Reshaping a nanobody against a Poribacteria protein

The target was a carboxymuconolactone decarboxylase-like domain-containing protein from a Poribacteria bacterium: MTLPKQIEDKIFEIRCMILQRGALDEKTKVLLAIATSVSCYCAHCHGEFKHMARMMGLTPEQIEEAEAIGLRMRERCQNDFWLYRMNDQGGVV

The starting nanobody, numbered sequentially along its chain, was: QVQLVESGGGLVQAGGSLRLSCAASGRTSSIRMMGWFRQAPGKEREFVAAIVVSGGYTYYADSVKGRFTISRDNAKNTVYLQMNSLKPEDTAVYYCAAYASDYDDDGYYTEEYWGQGTQVTVSS

Predicted structure:
């Protein structure tokens, strides 16, 4: 199936618009996007934001730190989900 | 597939100007961003400038802001880097880069393409 290229182009434009400087600078926003993509298990988003980050001049070290933050959050969420499922009486702090 | 070819490099005196060109050919409709990186001898490749194809948003390294201007000719799939007020520390091989993404029969793909580089030398 081919989603019309026009739609994909518009989705990418919205992504770029969101990453424009506002209260946060562009580099901060794309690093947040990388970390959240990793934490949400979105490989597609992670790959795209990583490429965009490289094209915006972020260093490999900056990208790796954002990925590490997302991984830590993912591990914590995974552990809490497991504990919550094992405890049928509910209650996770 | 996308091919990138740089041109416009050369030798210039400090304070001078150069204009680099990067022509894209092949599957150019998949290109999302184009930009320039540079690598001085013994140093790591560093970002210079980039432009988003749709919408024309631009990004610059702090070291070149106000001196360099990136632009794109949509009809020719060509990106330009206007380099003004050149300094000896701008001496490097300048590489054109492109980020592309699209769908094919196997799904969504992403790819980075690089040119062969063009030498810029700024003499003092």

All structures and binding effects here were computed from modelled interfaces, and none was measured.

1. We began with R32->K/Y99->D. In the binder's CDR1, R32 paired with target D9 and rested on F12, near the like charge of K5. In CDR3, Y99 lay against target F12, H51 and M55. The variant's predicted grip was far looser than before, and no reliable pose emerged. A carboxylate may have suited that largely nonpolar patch poorly, although either replacement could have been responsible.

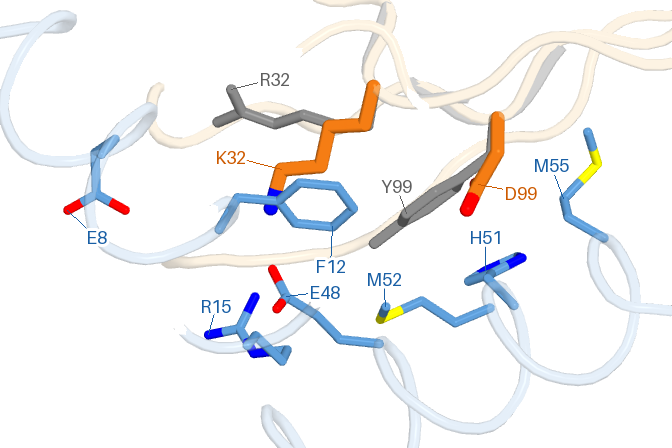
R32->K/Y99->D overlaid on the earlier pose near target F12, H51 and M55, with old side chains gray, new ones orange and target residues blue. The close-ups each come from a single predicted structure, whose polar contacts are dashed; a bond that most other predictions lack is treated as absent in the text.

2. Next came S30->G/Y99->K, changing the same tyrosine and a CDR1 serine that only grazed target K5. My read on this prediction: probably a large loss in affinity. The model could not place the binder confidently. Lysine may have been a poor substitute for the ring, and glycine may have loosened the loop.

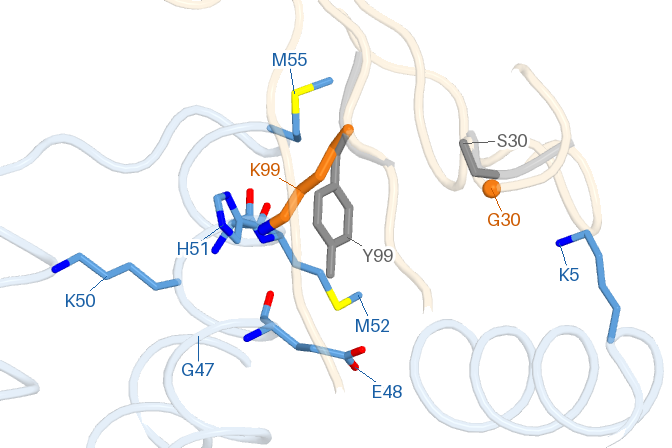
S30->G/Y99->K overlaid on the earlier pose near target K5, H51 and M55.

3. E112->I replaced a CDR3 glutamate that hydrogen-bonded to target H51 and formed a salt bridge with R54. The change seemed to help predicted binding, and this became the working design. Isoleucine kept touching both residues and reached target M55, while binder Y99 gained contact with M52 and a hydrogen bond to E48. Nonpolar packing was apparently worth more here than the charge pair.

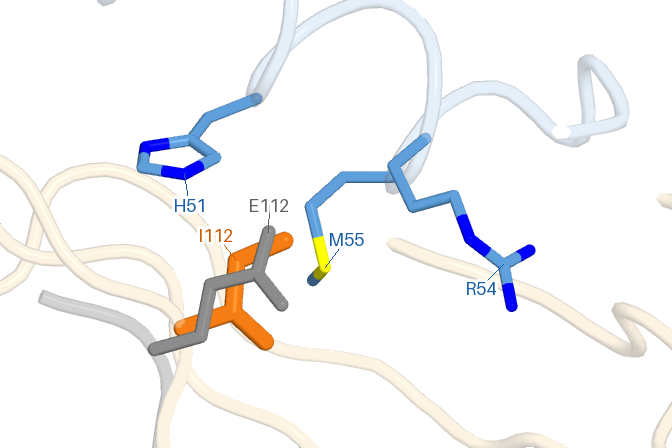
E112->I beside target H51, R54 and M55.

4. Y99->F removed the hydroxyl from a tyrosine that now touched target F12, H51, M52 and M55 and bonded to E48. With it in place, the binder was predicted to roughly match the working design, which we kept. Phenylalanine touched all the same residues without the hydrogen bond, suggesting that the ring mattered more than its hydroxyl.

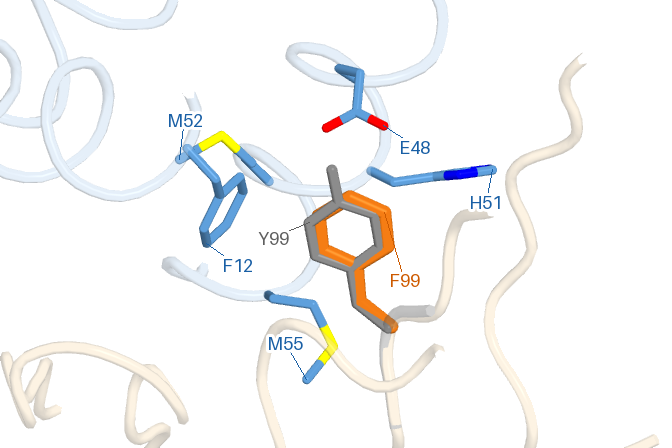
Y99->F among target F12, E48, H51, M52 and M55.

5. Y57->D/Y108->G changed two binder tyrosines. Y57, in CDR2, leaned on target C16 and Q20, while Y108, in CDR3, contacted H44 and hydrogen-bonded to E48. The modelled grip was much looser, with no trustworthy pose. Removing two broad rings probably cost too much packing, but I could not divide the blame.

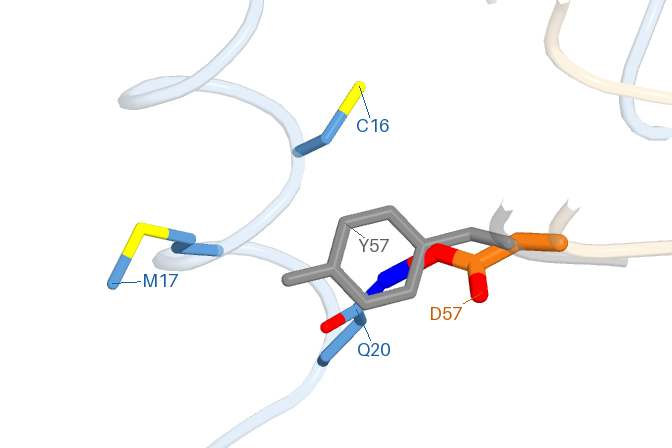
Y57->D near target C16, M17 and Q20.

6. G35->A/Y99->R altered a CDR1 glycine that brushed target M55, along with the tyrosine beside F12 and H51. I read the calculation as a probable steep loss in affinity, and it gave no dependable pose. Charge at binder position 99 was again a suspect, though alanine might also have crowded the space at 35.

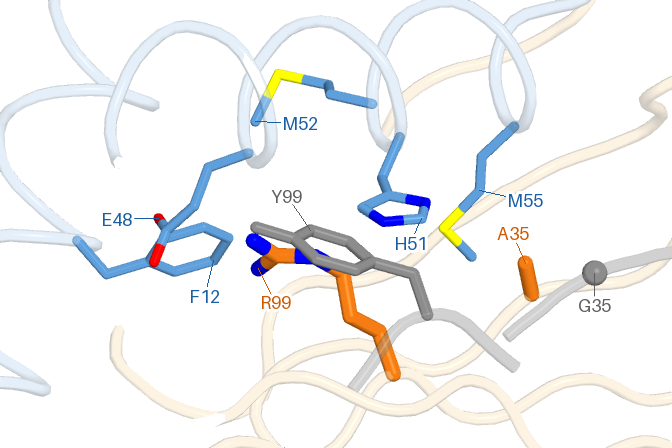
G35->A/Y99->R near target F12, H51 and M55.

7. Y59->W enlarged a CDR2 ring that rested on target E26 and M56. The change seemed to do essentially nothing for predicted binding, so the working design stood. Tryptophan added contacts with target C16 and Q20, but binder Y99 and S101 lost their hydrogen bonds to E48. The gains and losses may have cancelled.

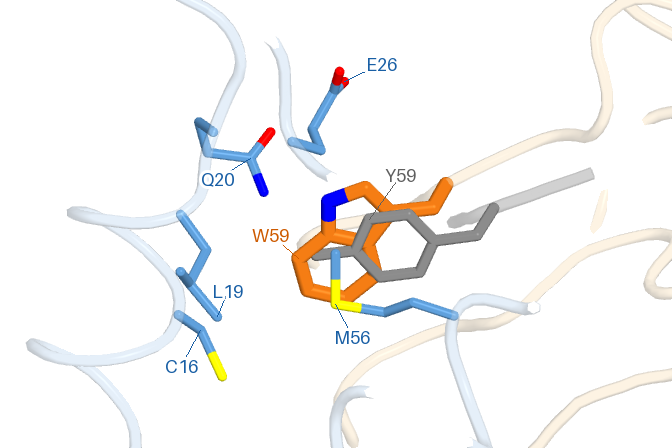
Y59->W among target C16, Q20, E26 and M56.

8. Y99->S put a small polar residue where the CDR3 ring had spanned target F12, H51, M52 and M55. With serine in place, the binder was predicted to underperform the working design. Only the M55 contact survived at that position. Since phenylalanine had been tolerated, the missing ring was the likely cause.

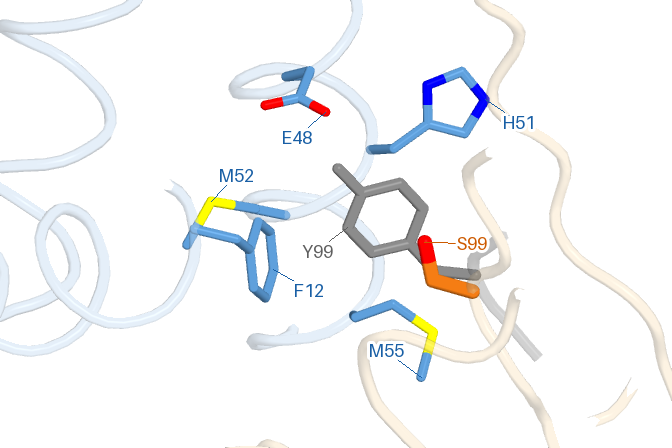
Y99->S near target F12, H51, M52 and M55.

9. Y99->I/Y103->G changed that same ring and another CDR3 tyrosine, which lay on target E8. The computed grip was far looser, and the pose was too uncertain to interpret. Branched isoleucine may not have filled the space of a flat ring, but the glycine could also have unsettled the loop.

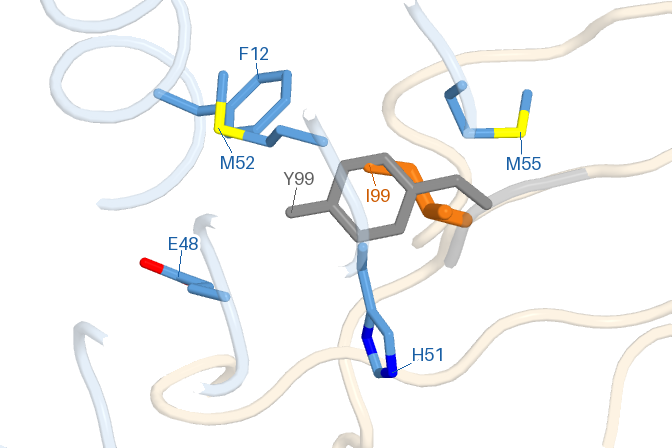
Y99->I near target F12, H51 and M55.

10. G35->F/T110->V changed the glycine at the edge of target M55 and a CDR3 threonine that touched G47 and hydrogen-bonded to H51. My read on the model: probably a large drop in affinity. No convincing pose appeared. Phenylalanine may have been too bulky for a glycine's place, and valine could not make the threonine's hydrogen bond.

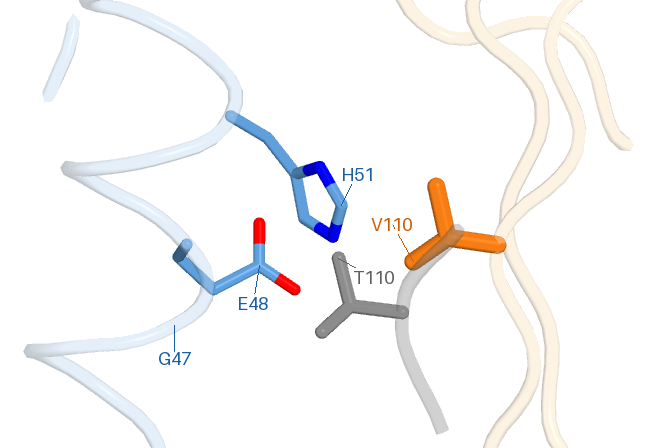
T110->V near target G47, E48 and H51.

11. E111->D/I112->Y changed two CDR3 neighbours. E111 had scarcely met target H51, whereas I112 sat against H51, R54 and M55. The pair seemed to hurt predicted binding. Aspartate made no lasting contact, and tyrosine kept the isoleucine's partners while adding a hydrogen bond to H51. Binder F37 and Y99, however, lost touch with target R54 and M52 respectively, so the larger ring may have disturbed nearby packing.

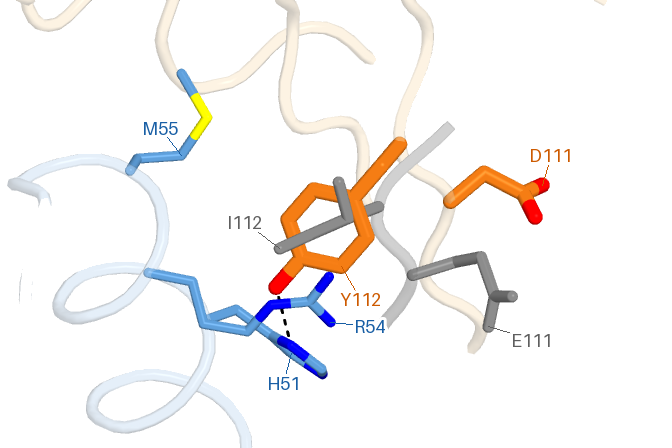
E111->D/I112->Y near target H51, R54 and M55.

12. A50->L enlarged a CDR2 alanine that only just reached target M55. With leucine in place, the binder appeared in the model to fall short of the working design. Leucine contacted target M55 and M56, but binder F37 lost R54, and Y99 lost both M52 and its bond to E48. The extra bulk may have nudged the surfaces out of register.

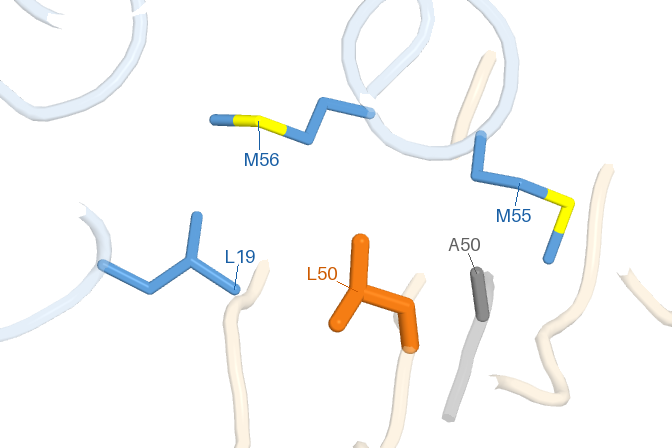
A50->L near target L19, M55 and M56.

13. M33->W/E111->N replaced a CDR1 methionine lying on target M55 and the glutamate at the fringe of H51. The predicted grip was much looser than before, with no credible pose. I suspected that rigid tryptophan did not fit where flexible methionine had, though neither replacement was tested alone.

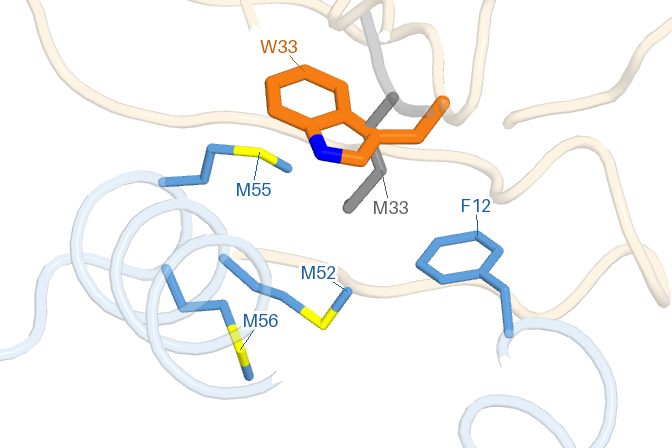
M33->W near target F12, M52, M55 and M56.

14. Y103->S/I112->Y changed the CDR3 residues resting on target E8 and on H51, R54 and M55, respectively. My read on the prediction: probably a loss in affinity. Serine held no steady contact. Tyrosine bonded to the target's H51 backbone, but binder F37, A97 and Y99 each lost a packing partner. Both variants carrying Y112 had now fallen behind, which cast suspicion on it without isolating it.

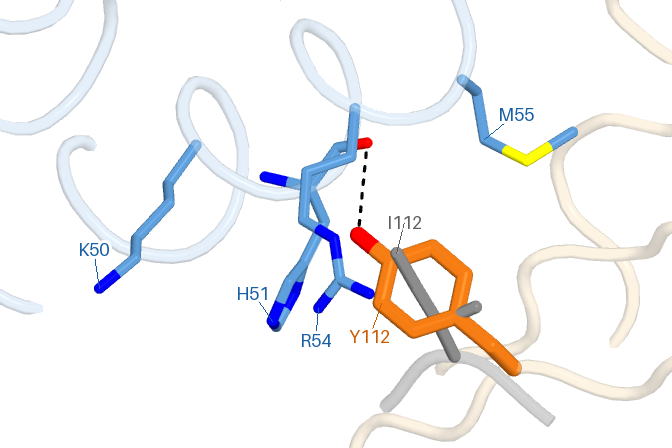
I112->Y beside target H51, R54 and M55.

15. Y99->F/T110->R revisited the CDR3 ring beside target F12 and the threonine that touched G47 and bonded to H51. The combination seemed to help predicted binding and became the working design. Phenylalanine stayed on target F12, H51 and M55. Arginine formed a salt bridge with E48 and hydrogen-bonded to both the side chain and backbone of H44. Because Y99->F alone had been neutral, the long, positive arginine probably supplied the gain.

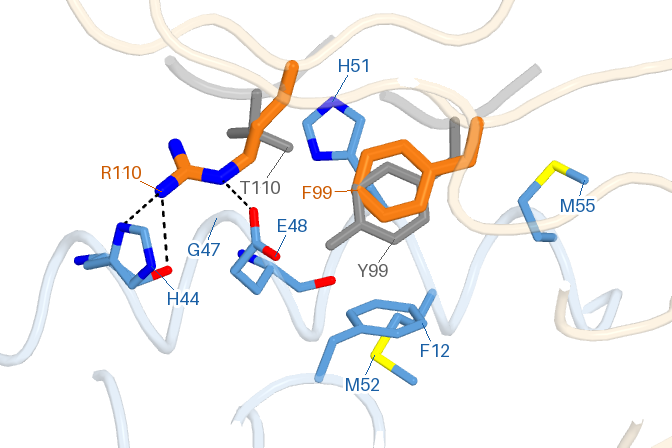
Y99->F/T110->R among target F12, H44, E48, H51 and M55.

16. Y108->K replaced the CDR3 tyrosine that lay against target H44 and hydrogen-bonded to E48. With lysine in place, the binder was predicted to fall far below the working design, and no firm pose was found. A positive charge near E48 was apparently not enough. Binder R110 already paired with that glutamate, and lysine gave up the ring's packing surface.

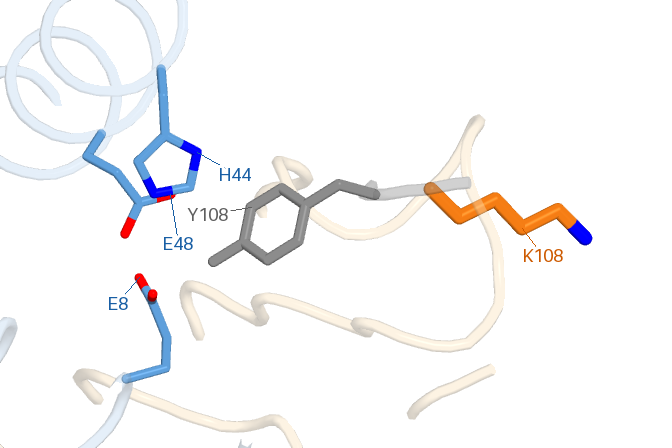
Y108->K overlaid on the earlier pose near target E8, H44 and E48.

17. S54->N lengthened a CDR2 serine that was in only faint contact with target E13. The modelled grip was far looser, and the binder could not be placed with confidence. So light a contact did not explain so large an effect, though the loop may have needed a small residue there.

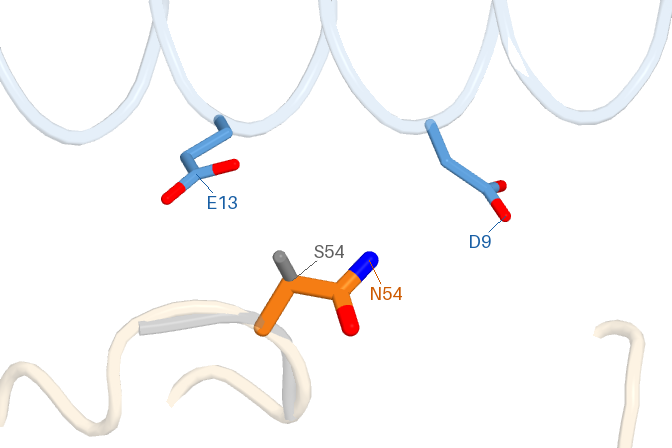
S54->N overlaid on the earlier pose near target D9 and E13.

18. Y59->W/Y103->F changed two binder rings. Y59, in CDR2, bonded to target Q20 and rested on E26 and M56, while Y103, in CDR3, by now had no steady contact. My read on the calculation: probably a gain in affinity, and we carried both forward. Tryptophan kept the packing and hydrogen-bonded to the target's L19 backbone. Phenylalanine settled on target P4 and K5, and binder D102 gained a salt bridge with K5. Y59->W had been neutral in an earlier design, so the benefit may have come from Y103->F or from the combination.

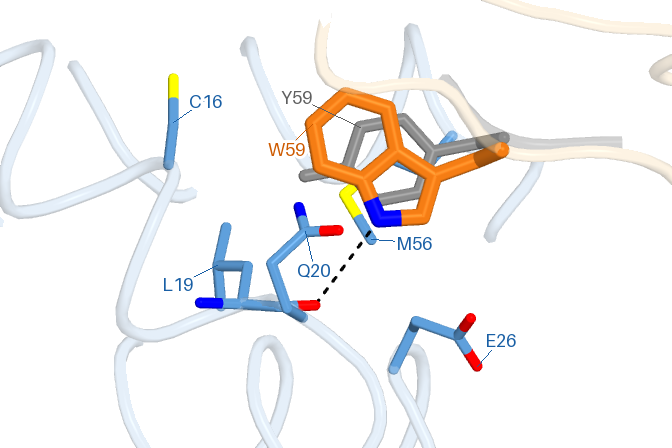
Y59->W among target C16, L19, Q20, E26 and M56.

The best design overall carried Y59->W/Y99->F/Y103->F/T110->R/E112->I. It was predicted to bind far better than the start, with moderate confidence in its interface.

Its sequence was: QVQLVESGGGLVQAGGSLRLSCAASGRTSSIRMMGWFRQAPGKEREFVAAIVVSGGYTWYADSVKGRFTISRDNAKNTVYLQMNSLKPEDTAVYYCAAFASDFDDDGYYREIYWGQGTQVTVSS

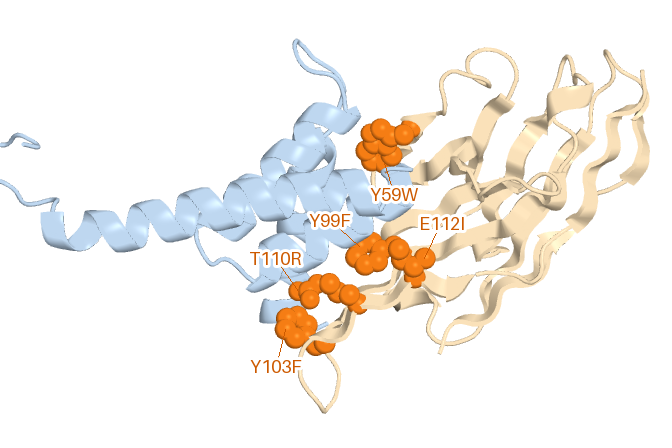
The final complex, with the target pale blue, the binder pale orange and side chains that differ from the start shown as orange spheres.

So what did this target want? The predictions favored nonpolar cover over its helical patch of F12, H51, M52 and M55, supplied by binder M33, F37, F47, A97, F99 and I112. Position 99 did best with an aromatic ring, and 112 with isoleucine, even at the cost of a salt bridge.

Around that patch, they favored arginine at binder 110 to reach target H44 and E48, with tyrosine kept at 108. The best model also placed binder Y57 on target C16, M17 and Q20, W59 on E26 and M56, and F103 on P4 and K5. Binder R32 and D102 paired with target D9 and K5, respectively.

The predictions argued against serine at binder 99, leucine at 50, asparagine at 54 and lysine at 108. On the weaker evidence of paired replacements, they also discouraged charge at 99, added bulk at 33 or 35, and tyrosine at 112.